# Fitting a minibinder to type III pantothenate kinase

The binder covers a helix and neighbouring loops on type III pantothenate kinase from Gammaproteobacteria, a surface that mixes hydrophobic and charged side chains. All structures and binding effects here are computed, not measured.

Target sequence: MKLYVDIGNSAIKWATEDDLQVDILHQAESSNLPAAIEHAWLKLKKPEAVYIASVRQQDIDAKLLSWIERHWQIIPLFAETRQLEHGVTNGYKKPGQLGVDRWLALIAARALSKLPQIVVDCGSATTIDAMDGEGRHIGGIILPGLRVFAHCLRQNTDIPHYETGEIGDCFATDTASGILTGAIVAQCATVEKLYQTLQAREMGDVICVVTGGDAELLARHLEVSHRVVHDLVLNGLRLQSGQSERTV

Starting 64-residue binder: SLRRLRARVLSSGYSPYVRRKVLAFLNIYEALRPDGKTAEELYELYKRNYPDEEVLKAIEAVLR

A model of the two together, with the target as the first chain:
């Protein structure tokens, strides 16, 4: 069986080929690798191949590479951002500068539908990318993720960090709820704005796909039609691993 | 030695695709060198799972 691994700034996610067929995803915190995955990965059947998408620093990847080689005698292959793949054309002026996680999410989203799409990844950052009906990645934006938003305020102001706020009406009546509600409203409004912009540009139906650790929280407050797909990046990695494309 | 190998890849006439794959292999070797792995040991592991003949020939040529 093949193992697919997504190493983010705050979380490591993985799935086997069989897990992806039934939409199962595993995760742990990426701040303490390889210890964070060791108990779970020792229980795995030895994979035939390991594919990794990583946005982390090289030192973290080296520790995980060492663990995989020592325990499984496998050299993993790392995912790459490309100019053209699986019907998606990269819209960045320098295609290699688009994060590999965003690229993989786009090719997975394209495999789900040929309609124009807004692709939202609610991780440590929130990324929002637009793709037209011909598979052309138009571009996207990056926001602080929901948890980073609140953390940044506590580090750069005198706001105490005692309690998590509550989500209620958009006009919160205490500071903790104001921070949490503000983060959610800002991200939802931004997604909705970009959705409407793409809808007007394409003059037709648009699909909004939401992924990432905070996808369900964001989705509960989105006022546009959307689909939550938790394993989007890992499915993009599976698609890239199954086909070798030669690009410039 | 690794600097020399990378310079050899960059000065070669490989396609951008082959160049990226060979440099990726050298990055893996750099990461696993402290564990006592040789480039040849890692090449044999790489070859088992990732059989692209053009890339494999390029890695072999660079390691010589």

Each variant is compared with the baseline, the best design so far. Changed residues belong to the binder, and the residues they contact belong to the target.

## A24Q + N49S

A24, in binder helix 2, has no steady contact; N49, in helix 3, grazes target E48 and I74. Would A24Q + N49S be expected to raise or lower binding?

Prediction: Raise it, most likely, making this the baseline. The pose shifts, Q24 rests against F78, and S49 meets L77 and hydrogen-bonds to the I75 backbone. Either change could help anchor the binder on this loop.

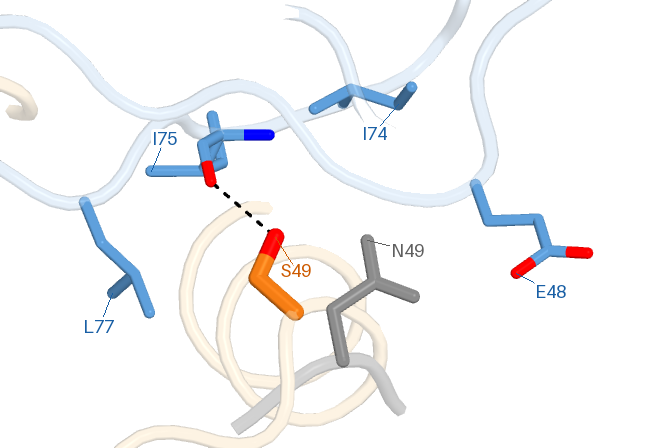
N49S beside target I74, I75 and L77, with the old side chain gray, the new one orange and target residues blue. Dashes in these pictures mark polar contacts in a single prediction; the discussion ignores those that don't recur across predictions.

## A31P + R48E + P51M

A31 sits against A62, while R48 brushes target E48 and P51 brushes L77. Will the target be bound less tightly after these changes?

Prediction: Yes, far less tightly. No reliable pose emerges. Proline may distort helix 2, though its effect is not isolated.

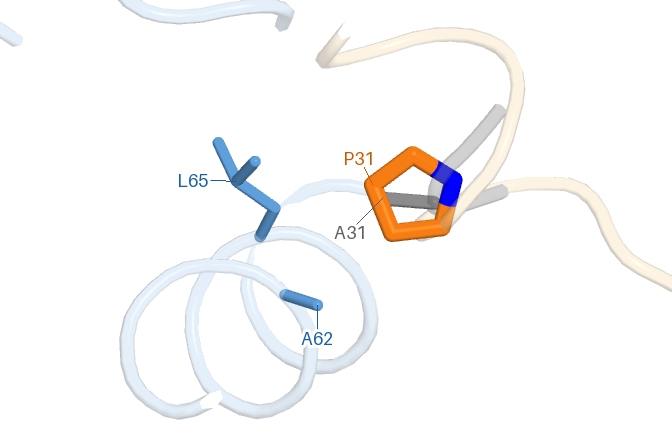
A31P overlaid on the earlier pose, near target A62 and L65.

## N27Y + I28L

N27 skims Q58, and I28 lies against I75 and F78. With N27Y + I28L, would the complex be more or less stable?

Prediction: Less stable. Y27 hydrogen-bonds to the I60 backbone, and both new residues contact L65. The pose shifts, apparently sacrificing the hold on I75 and F78.

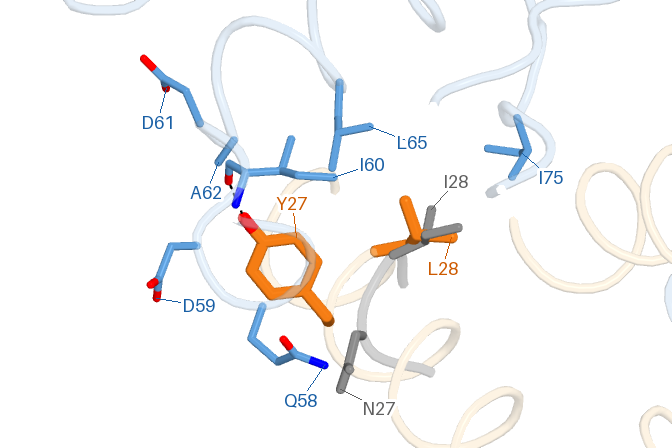
N27Y + I28L with target Q58, I60, L65 and I75.

## L32V + L45F + S49K

L32 covers L65, S66 and E69; L45 meets E69, Q73 and I75; S49 bonds to the I75 backbone. Would replacing them raise or lower binding?

Prediction: Lower it sharply, most likely. The binder cannot be placed with confidence. Valine may be too short, or phenylalanine and lysine too bulky.

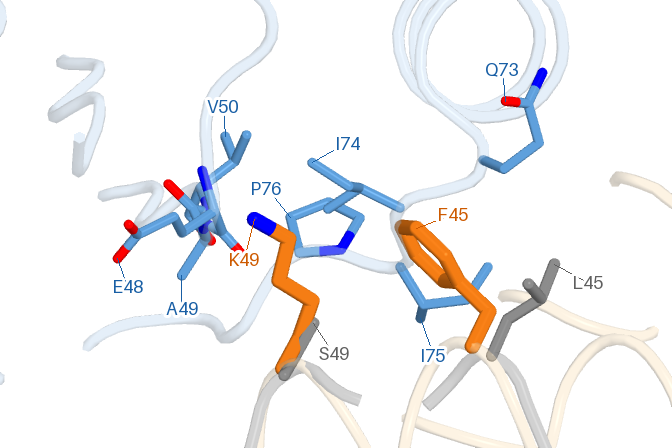
L45F + S49K overlaid on the earlier pose, near target Q73, I74 and I75.

## Q24S + N27L + Y46I

Q24 contacts F78, N27 grazes Q58, and Y46 leans on I75 and L77. Will these changes loosen binding?

Prediction: Yes, greatly. No dependable pose remains to explain why, but shorter side chains at 24 and 46 may fail to reach the loop.

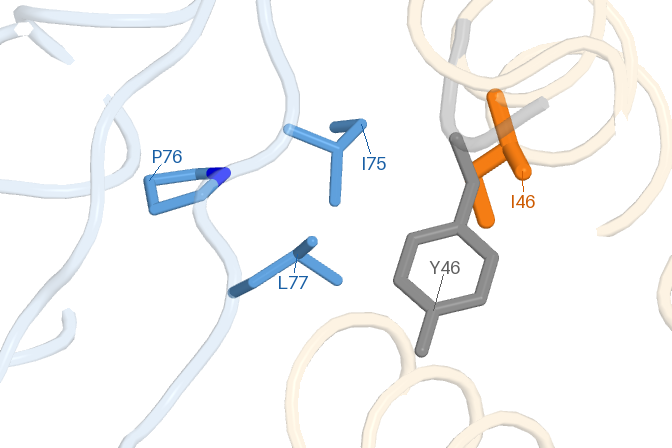
Y46I with target I75, P76 and L77.

## K21Q + Y50N + D52E

K21 bonds to the F78 backbone and forms a salt bridge with E80. Y50 skims L77, and D52 has no steady partner. Would these changes make the complex more or less stable?

Prediction: More stable, so this becomes the baseline. Q21 keeps the backbone bond, and N50 stays peripheral. E52 pairs with R82 and touches R246, while binder Y17 engages E80 and R82. Glutamate's longer reach and the removal of a positive charge plausibly both suit R82.

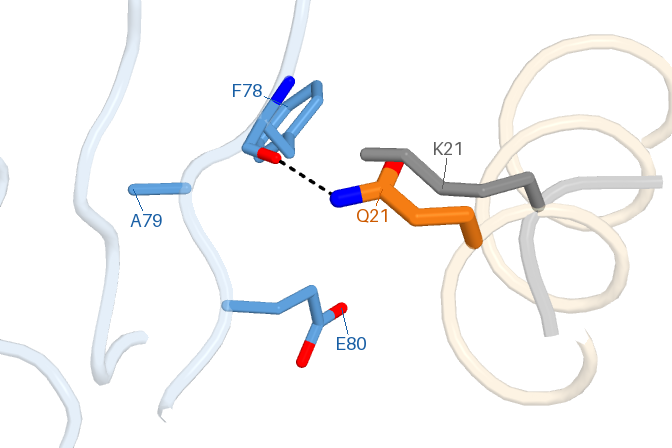
K21Q with target F78, A79 and E80.

## D35L + L42F + E54I

D35 hydrogen-bonds to S66, L42 touches I75, and E54 has no lasting contact. Should these hydrophobic replacements raise or lower binding?

Prediction: Lower it substantially. F42 still meets I75 and I54 remains unengaged, but L35 only brushes E69. Losing the S66 bond probably contributes, as may the loss of bonds from binder R20 and Q21 to the target backbone.

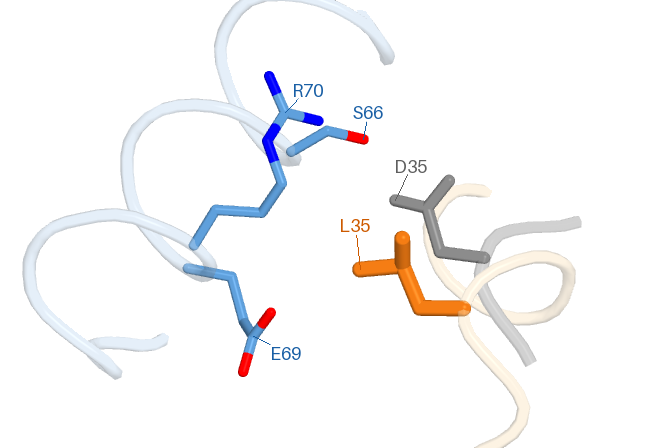
D35L with target S66, E69 and R70.

## Q21K + R48K

Q21 bonds to the F78 backbone and rests on E80; R48 grazes Q73. Will the target be bound less tightly with lysine at both positions?

Prediction: Yes, less tightly. K21 keeps glutamine's contacts and K48 has no steady partner, but binder E52 loses R82 and binder L42 loses I75. A positive charge at 21 may unsettle nearby R82.

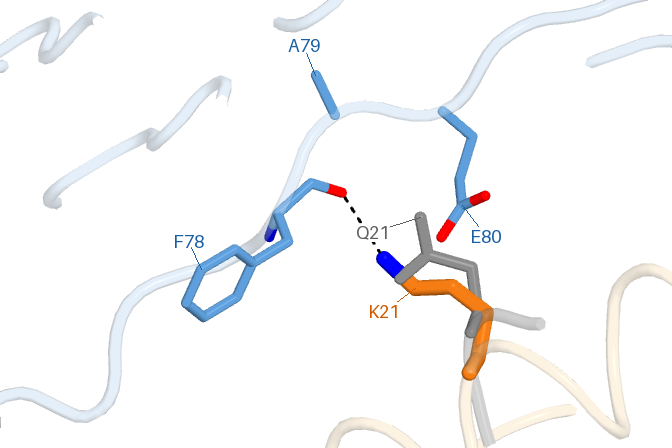
Q21K with target F78, A79 and E80.

## R20A + L42V

R20 forms a salt bridge with E80 and bonds to the T81 backbone; L42 contacts I75. With both shortened, would the complex be more or less stable?

Prediction: More stable, and this becomes the baseline. A20 still touches E80, while V42 scarcely reaches I75. These contacts do not explain the gain. Relief of repulsion is possible, since R20 lies near target R82 in the starting design.

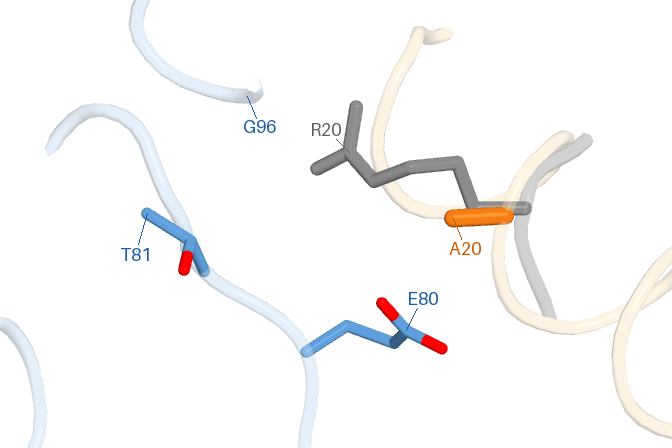
R20A with target E80, T81 and G96.

## L45I + Y46L

L45 lies against E69 and I75, and Y46 spans I75 and L77. Would L45I + Y46L be expected to raise or lower binding?

Prediction: Lower it, most likely. I45 adds I74 and binder V42 reaches I75, but L46 loses L77. Tyrosine's broad ring may cover this hydrophobic stretch better.

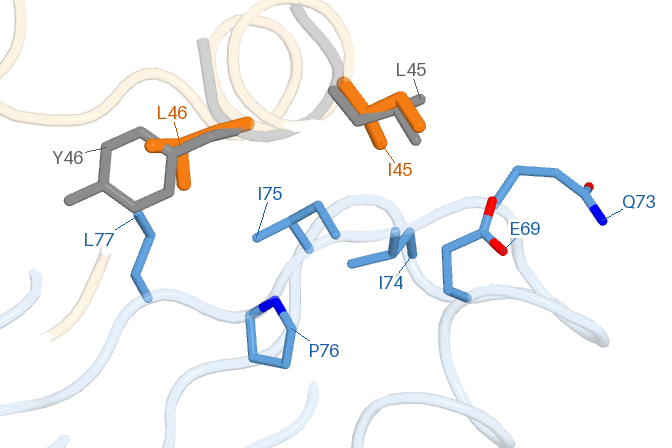
L45I + Y46L with target E69, I74, I75 and L77.

## Q24V + I28L

Q24 and I28 both contact F78, and I28 also meets I75. Will the target be held less tightly after these changes?

Prediction: Yes, much less tightly. No trustworthy pose appears. Both variants containing I28L fare worse, suggesting that isoleucine's shape matters, though neither tests it alone.

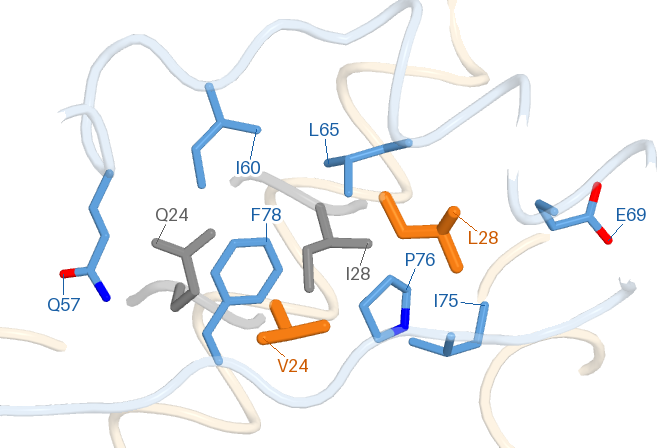
Q24V + I28L with target L65, I75 and F78.

## A20L + D35E

A20 touches E80, while D35 bonds to S66 and pairs with R70. If both side chains grew, would the complex be more or less stable?

Prediction: Less stable. Those contacts persist, and binder E52 gains a salt bridge with R246. However, E35 brings its negative charge close to E69, and repulsion may outweigh that gain.

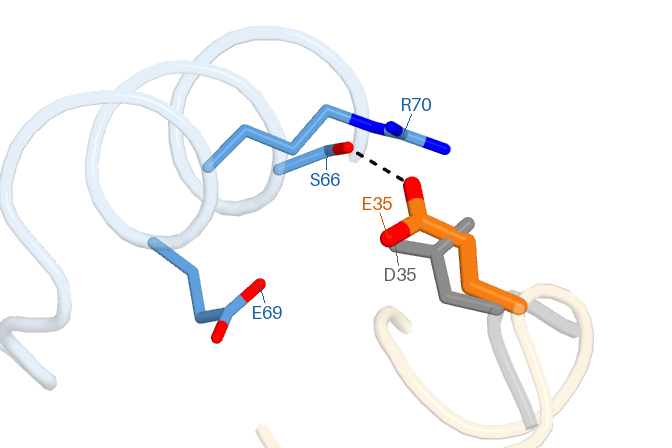
D35E with target S66, E69 and R70.

## A31G + S49K

A31 rests on A62; S49 touches L77 and bonds to the I75 backbone. Would A31G + S49K raise or lower binding?

Prediction: Lower it greatly, most likely. The binder's placement becomes uncertain. Glycine may loosen the helix, and lysine probably cannot reproduce serine's close fit.

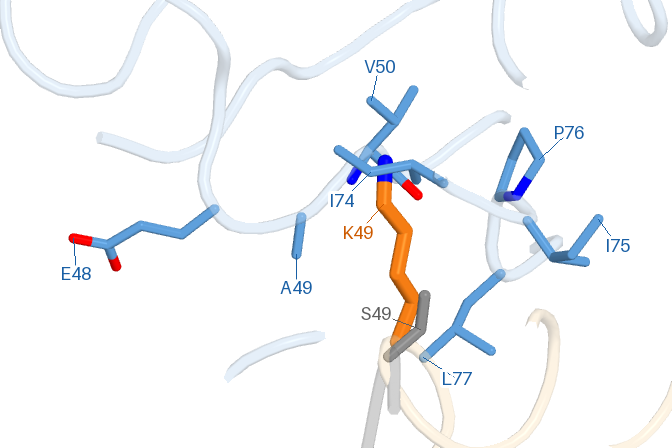
S49K overlaid on the earlier pose, near target I75, P76 and L77.

## A31F + L45W + S49I

A31 meets A62, L45 meets E69 and I75, and S49 bonds to the I75 backbone. Will larger residues here weaken binding?

Prediction: Yes, severely. No convincing pose is found. Crowding is a plausible cause, and isoleucine also lacks serine's hydrogen-bonding hydroxyl.

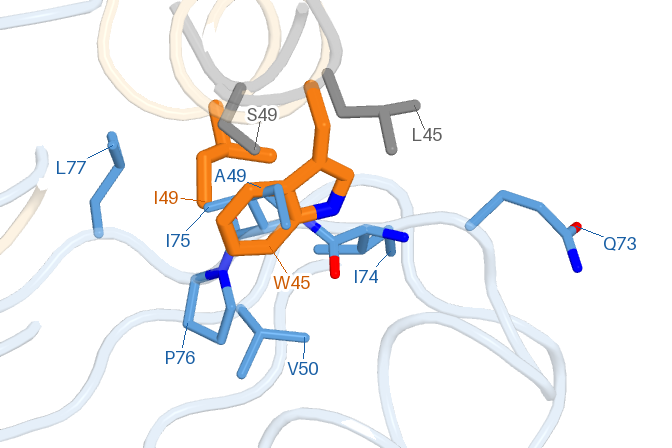
L45W + S49I overlaid on the earlier pose, near target Q73, I75 and L77.

## Q21K + E52D

Q21 contacts E80 and the F78 backbone, and E52 pairs with R82. With Q21K + E52D, would the complex be more or less stable?

Prediction: Far less stable. K21 forms a salt bridge with E80 but lacks the backbone bond. D52 has no steady partner, and binder Y17 loses E80 and R82. These contacts appear to support one another.

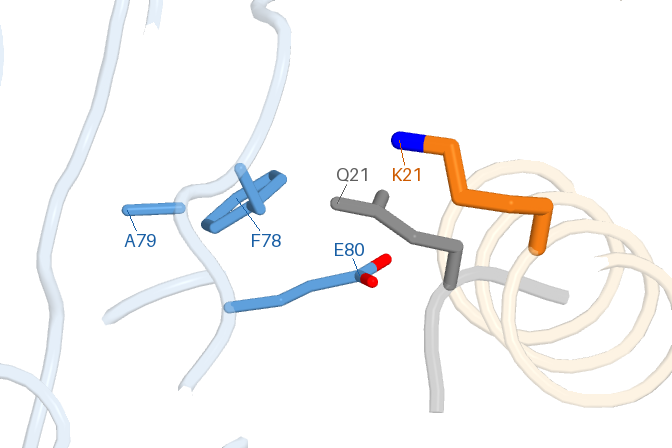
Q21K beside target F78, A79 and E80.

## What this target wants

The best design carries R20A + K21Q + A24Q + L42V + N49S + Y50N + D52E and is predicted to bind far better than the start.

Final sequence: SLRRLRARVLSSGYSPYVRAQVLQFLNIYEALRPDGKTAEEVYELYKRSNPEEEVLKAIEAVLR

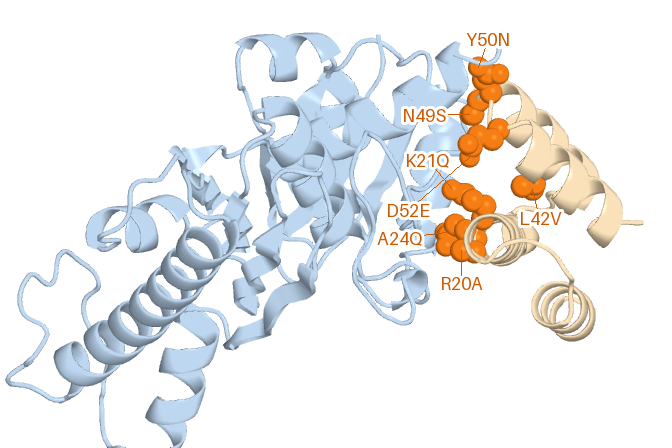
The final complex, with the target pale blue, the binder pale orange and side chains that differ from the start as orange spheres.

Because the changes come in groups, preferences at single positions are inferences. At the centre, the predictions favor covering target I75, L77 and F78 with binder Q24 and the largely hydrophobic I28, L45 and Y46. They also favor neutral polar side chains that hydrogen-bond to this loop's backbone: a small serine at 49 and glutamine at 21.

Along the target helix, the favored design keeps a small A31 against A62, a hydrophobic L32 against L65, a positive K37 beside E69, and a short acidic D35 between S66 and R70. Around target E80 and R82, it uses aromatic Y17, small A20 and a glutamate at 52 long enough to reach R82.

The predictions disfavor variants with positive charge at binder positions 20 or 21, extra bulk at 31, 45 and 49, proline or glycine at 31, or a longer or hydrophobic residue at 35. Variants that shorten Q24, remove the Y46 ring or swap I28 for leucine also fare worse.